The target was a bacterial putative pterin-4-alpha-carbinolamine dehydratase.

Target sequence: MLLHEIAKFRLHQFITLMWAEVDSKLTRTFQFSNFVEAWGFMTKVALLAEKMNHHPEWSNVYNKVEIHLTTHDSGNTVTNKDRELALAIDRLLM

Starting binder sequence: DSVTFFVSPENLPRVIALAREFLADIQEAIDSGKLSPEEKEEILELLIEFRSYLRAILRSTGGAEDAEDREELRRLIRDAEDRIEEVIASQ

In silico complex, binder last:
């Protein structure tokens, strides 16, 4: 593999650790070993969302989970509620 | 150039570690002396994109408890700029 392709892979790894603000939503994609791990993660996120009374827009395809966080009451913008849920979600992976 | 990130405190050390690894990989590629003109352009694009991401992360961090990480982010930005200049000069 060419050295610059290794760097490209590294840049991708770097990006996947963060929530990016895209179209006024905090967005992150998570990838797991299999569907069961993805589903378990989603179940934990659902409980967090209900506890915090703040719910994501999200999708799942097999081992991938895509999560989008925004606050509808603020005119569909990113607020501290979104950041607090994002932090709680990240803590599930520790 | 206006990407905005949220980086949880738990992930920031790993983000910094990966940023260091990226720059090391880039430096190794430059030092090889074997990059084609096309590969140099690809490296330059990666560096510019990486620099914009580091700047976005720095903008998302604040407060005294982040001071060491913020200083490291500034150092990494300077390192990226140095690599950009090095690649441009080699073209």
């Amino acid at each position: 593999m060419l050295l610059h392709e290794i760097a490209k892979f590294r840049l991708h790894q770097f990006i996947t650790l963060m929530w990016a603000e895209v179209d006024s939503k905090l967005t992150r994609t998570f990838q797991f070993s299999n569907f069961v791990e993805a589903w378990g993660f989603m179940t934990k996120v659902a409980l967090l969302a209900e506890k915090m009374n703040h719910h994501p827009e999200w999708s799942n395809v097999y081992n991938k989970v895509e999560i989008h966080l925004t606050t509808h009451d603020s005119g569909n913008t990113v607020t501290n509620k979104d950041r607090e849920l994002a932090l709680a979600i990240d803590r599930l992976l520790m | 150039d206006s990407v905005t990130f949220f980086v949880s405190p738990e992930n920031l050390p790993r983000v910094i570690a990966l940023a260091r690894e990226f720059l090391a990989d880039i430096q190794e590629a430059i030092d090889s002396g074997k990059l084609s003109p096309e590969e140099k352009e690809e490296i330059l694009e990666l560096l510019i994109e990486f620099r914009s991401y580091l700047r976005a992360i720095l903008r998302s961090t604040g407060g005294a408890e982040d001071a060491e990480d913020r200083e490291e982010l500034r150092r990494l930005i300077r390192d990226a700029e140095d690599r950009i200049e090095e690649v441009i000069a080699s073209q």

All structures and outcomes were computed rather than measured, with each design judged by a score for its predicted interface.

The first design changed V to L at position 7 and S to H at position 8, in the loop after the binder's first strand. V7 had rested on target M18, and S8 had hydrogen-bonded to target D90. The modelled interface deteriorated sharply. No reliable pose emerged, so crowding by the larger side chains was only a possible explanation.

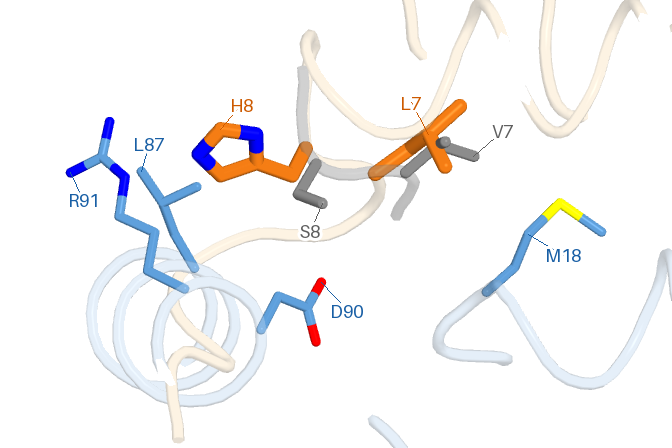
V to L at position 7 and S to H at position 8, overlaid on the earlier pose near target M18, L87, D90 and R91 (old side chains gray, new orange, target blue). Throughout, dashed lines are the polar contacts of just the one model drawn; the text goes by what most predictions agree on, which may be fewer bonds.

The second design combined F to I at position 5, where the ring had covered target M18 and A20, with S to P at position 8, beside target D90. Predicted binding was greatly reduced. I5 reached only M18, while P8 touched target L87 and D90 without the hydrogen bond. Binder N11 also lost its bond to the backbone of target L17. Thinner packing by the strand may have contributed, although neither substitution was tested alone.

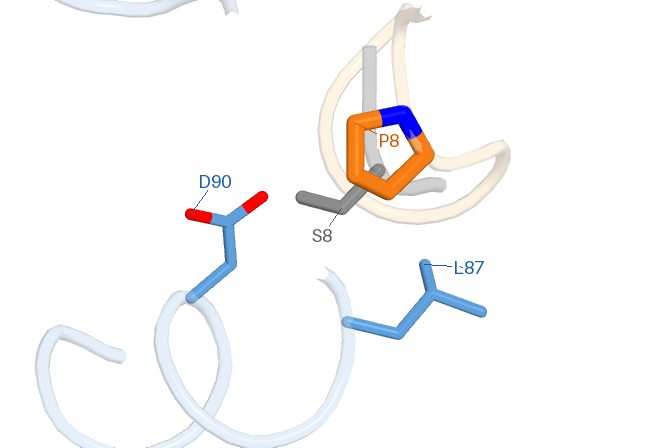
S to P at position 8, with target L87 and D90.

In the second helix, L to F at position 54 accompanied I to H at position 57. Both original residues had touched target F14, and I57 also met M18. The design was far inferior by the score. F54 still met F14, but H57 had no stable partner, and binder V15, L18 and A19 each lost a contact. The bulkier ring may have disturbed the packing between the helices.

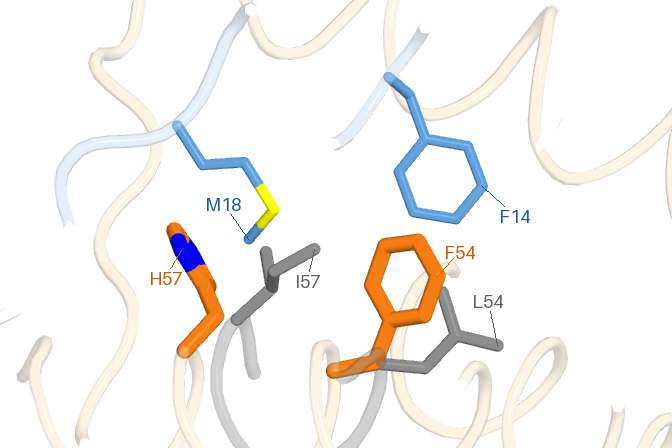
L to F at position 54 and I to H at position 57, with target F14 and M18.

Next came V to F at position 7, against target M18, and F to Y at position 22, against target A7, R10 and L11. Predicted binding fell steeply. Both rings retained those partners, but the hydrogen bonds from binder S8 and N11 disappeared. An overfilled loop was plausible, as was a cost for burying the tyrosine hydroxyl.

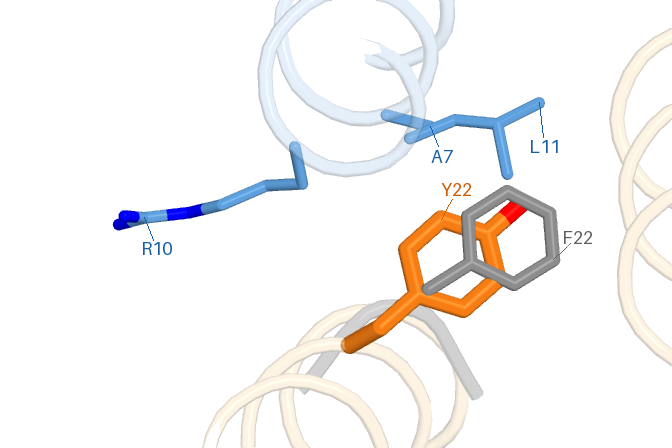
F to Y at position 22, with target A7, R10 and L11.

A single substitution, I to R at position 57, replaced a side chain lying on target F14 and M18. Predicted binding was essentially unchanged. R57 made no persistent contact and binder N11 lost its hydrogen bond, while binder F5 gained target I15. The isoleucine thus appeared dispensable, casting suspicion on F54 in the earlier pair.

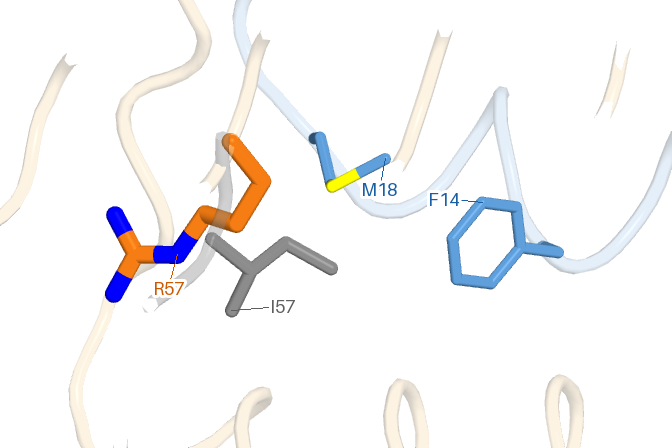
I to R at position 57, with target F14 and M18.

Another design changed A to V at position 19, which adjoined target F14, and E to R at position 49, which lay on target L11. The modelled interface deteriorated. V19 kept its partner, whereas R49 only grazed L11. Either the weaker contact or a branched residue in a tight helical site could have been responsible.

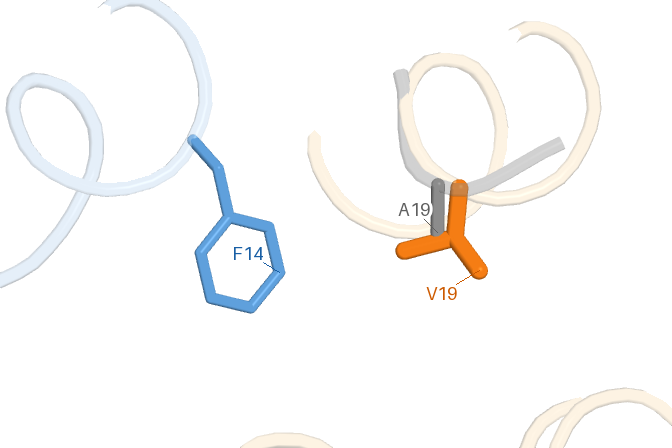
A to V at position 19, with target F14.

E to R at position 10 was paired with V to I at position 15. E10 had formed a salt bridge with target R91 and touched M94; V15 had sat among target F14, L17 and M18. By the score, the pair was much inferior. The arginine retained only M94, and although the isoleucine kept the valine's partners, binder A19 lost target F14. Reversing the charge opposite R91 was a likely cost.

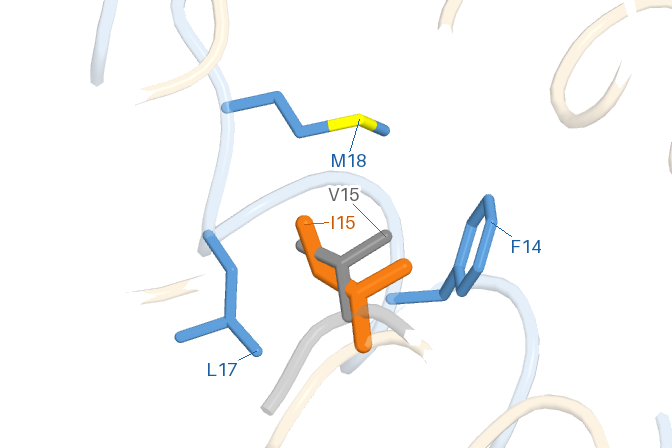
V to I at position 15, with target F14, L17 and M18.

Still on the starting sequence, N to M at position 11 replaced the residue that hydrogen-bonded to the backbone of target L17. The modelled interface improved, and this design became the current lead. M11 lay against target L17 and D90, and binder S8 gained target L87. Packing by a flexible, nonpolar side chain apparently outweighed a polar bond that had to compete with water.

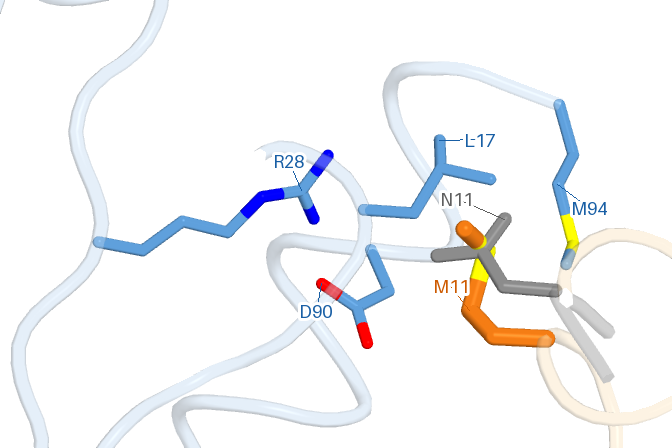
N to M at position 11, with target L17, R28, D90 and M94.

E to Q at position 28 removed a charge from a residue touching target L3. Predicted binding stayed about the same, and the substitution was not kept. Q28 also touched L3, suggesting that this contact depended on shape more than charge.

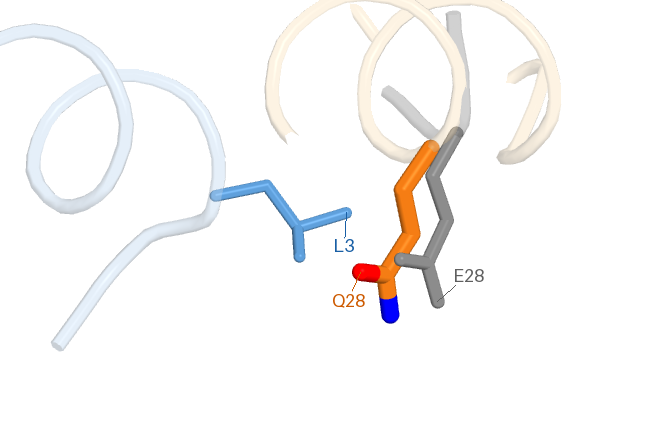
E to Q at position 28, with target L3.

The following design changed E to D at position 21, a salt-bridge partner of target R10, and F to A at position 50, which had covered target L11 and F14. It was inferior to the current lead by the score. D21 preserved the bridge, but A50 lost F14 and scarcely reached L11. The missing hydrophobic bulk seemed the likelier cause.

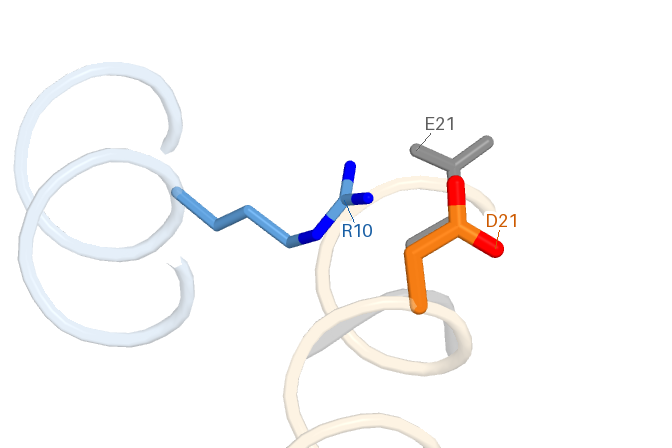
E to D at position 21, with target R10.

T to K at position 4 was then combined with L to M at position 46. T4 had paired through its backbone with target E21, and L46 had contacted target K8 and L11. Predicted binding was improved, and both substitutions joined M11 in the current lead. K4 kept the backbone bond and added packing and a salt bridge with target E21, while M46 extended its contacts to target A7. Binder E39 also gained a hydrogen bond to target H4. Charge pairing, broader packing or both could account for the gain.

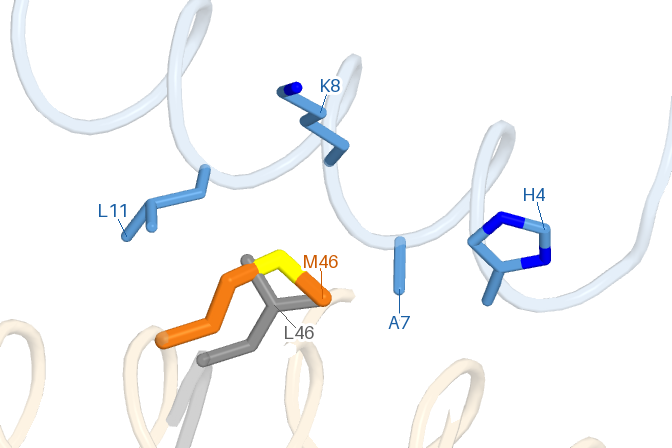
L to M at position 46, with target H4, A7, K8 and L11.

The next design carried S to P at position 8 and I to V at position 26. By this stage S8 only brushed target L87 and D90, while I26 rested on target A7. The result was superior by the score and became the current lead. P8 settled against L87, V26 drew back from A7, and binder D25 gained target I6. Proline may have stiffened the loop at little cost, since the serine's hydrogen bond was already gone. Its earlier appearance had involved both a different background and the loss of binder F5.

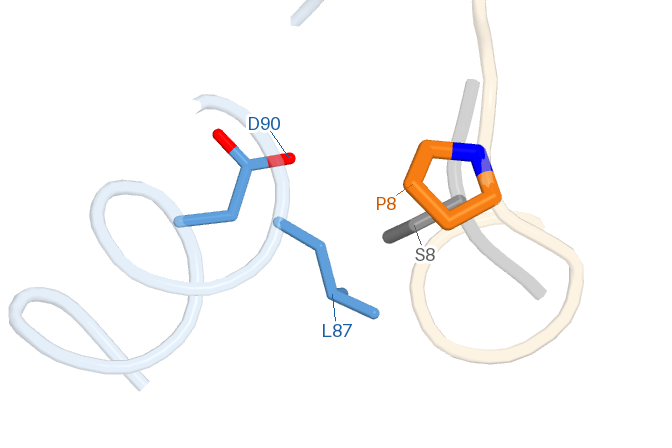
S to P at position 8, with target L87 and D90.

D to Q at position 25 was tested with M to F at position 46. D25 had bridged to target R10 and touched I6 and A7; M46 had spanned target A7, K8 and L11. Predicted binding was reduced. Q25 offered only a hydrogen bond to R10, F46 lost K8, and binder M11 and F22 lost target L17 and L11, respectively. New contacts elsewhere apparently failed to offset the lost charge pair and altered packing.

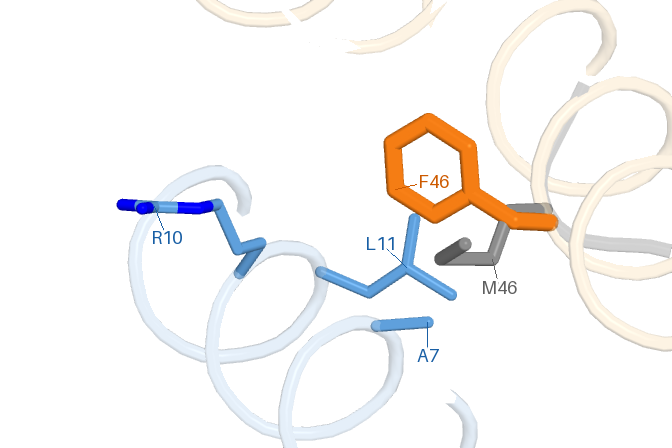
M to F at position 46, with the earlier binder overlaid on the new pose near target A7, R10 and L11.

In the first helix, M to S at position 11 accompanied F to D at position 22. M11 had reached target L17, D90 and M94, and F22 had lain across target A7, R10 and L11. The modelled interface deteriorated severely. S11 made only glancing contact with D90, while D22 lost A7 but hydrogen-bonded to the backbone of L11. Small polar residues probably could not replace the nonpolar surface removed.

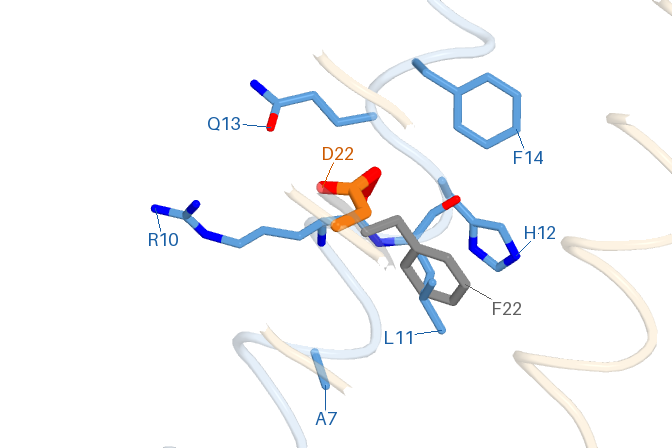
F to D at position 22, with target A7 and R10 to F14.

F to W at position 5 and V to A at position 7 altered two residues on target M18, the first of which also met A20. This design was markedly inferior by the score. W5 added target I15 and W19, and the alanine still touched M18, but binder K4 lost its salt bridge. The larger ring may have shifted the strand, though the smaller loop residue could also have mattered.

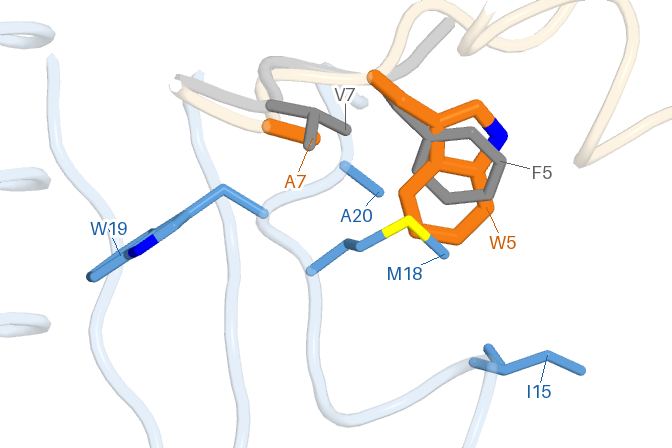
F to W at position 5 and V to A at position 7, with target I15, M18, W19 and A20.

E to A at position 42 truncated a side chain hydrogen-bonded to target H4. Predicted binding was effectively unchanged, and the current lead stood. A42 had no lasting contact, so the bond probably contributed little, perhaps because binder E39 also engaged H4.

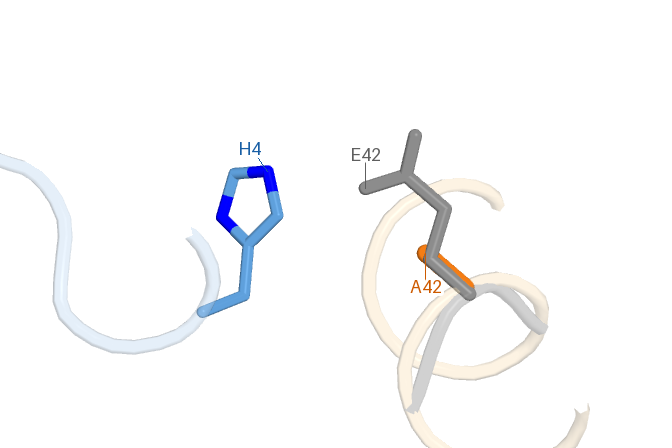
E to A at position 42, with target H4.

The best design overall carried K4, P8, M11, V26 and M46, and was far superior to the start by the score.

Its sequence was: DSVKFFVPPEMLPRVIALAREFLADVQEAIDSGKLSPEEKEEILEMLIEFRSYLRAILRSTGGAEDAEDREELRRLIRDAEDRIEEVIASQ

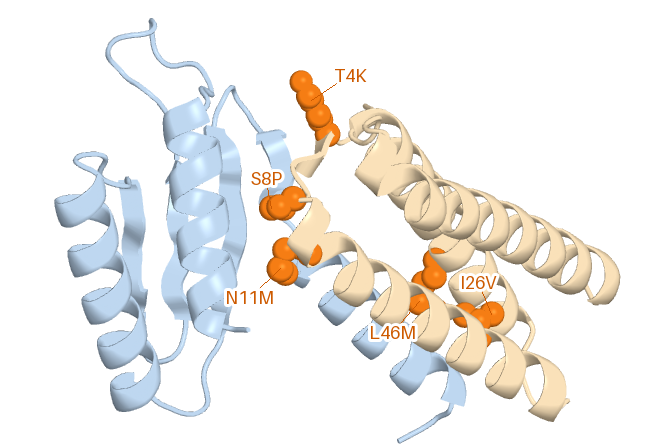
The final complex, with the target pale blue, the binder pale orange and the substituted side chains as orange spheres.

Taken together, the predictions favored a binder whose strand paired through positions 4 and 6 with target E21 and W19, and whose helices covered the nonpolar surface formed by target A7, L11, F14, L17 and M18. Phenylalanines at binder positions 5, 6, 22 and 50 supplied much of the packing, supported by aliphatic residues at 7, 15, 18 and 54. Methionine at 11 gave the only gain traced to one substitution; lysine at 4 with methionine at 46, and proline at 8 with valine at 26, were favored as pairs. Around this core, acidic residues at binder position 10 and at 21 and 25 complemented target R91 and R10, respectively, while positions 28, 42 and 57 tolerated the substitutions tried.

The changes to avoid were less certain, because each came in a pair. The predictions disfavored designs that replaced binder F5 or V7, enlarged the residues at 15, 19 or 54 beside target F14, removed nonpolar bulk at 11, 22 or 50, or gave up the negative charge at 10 or 25.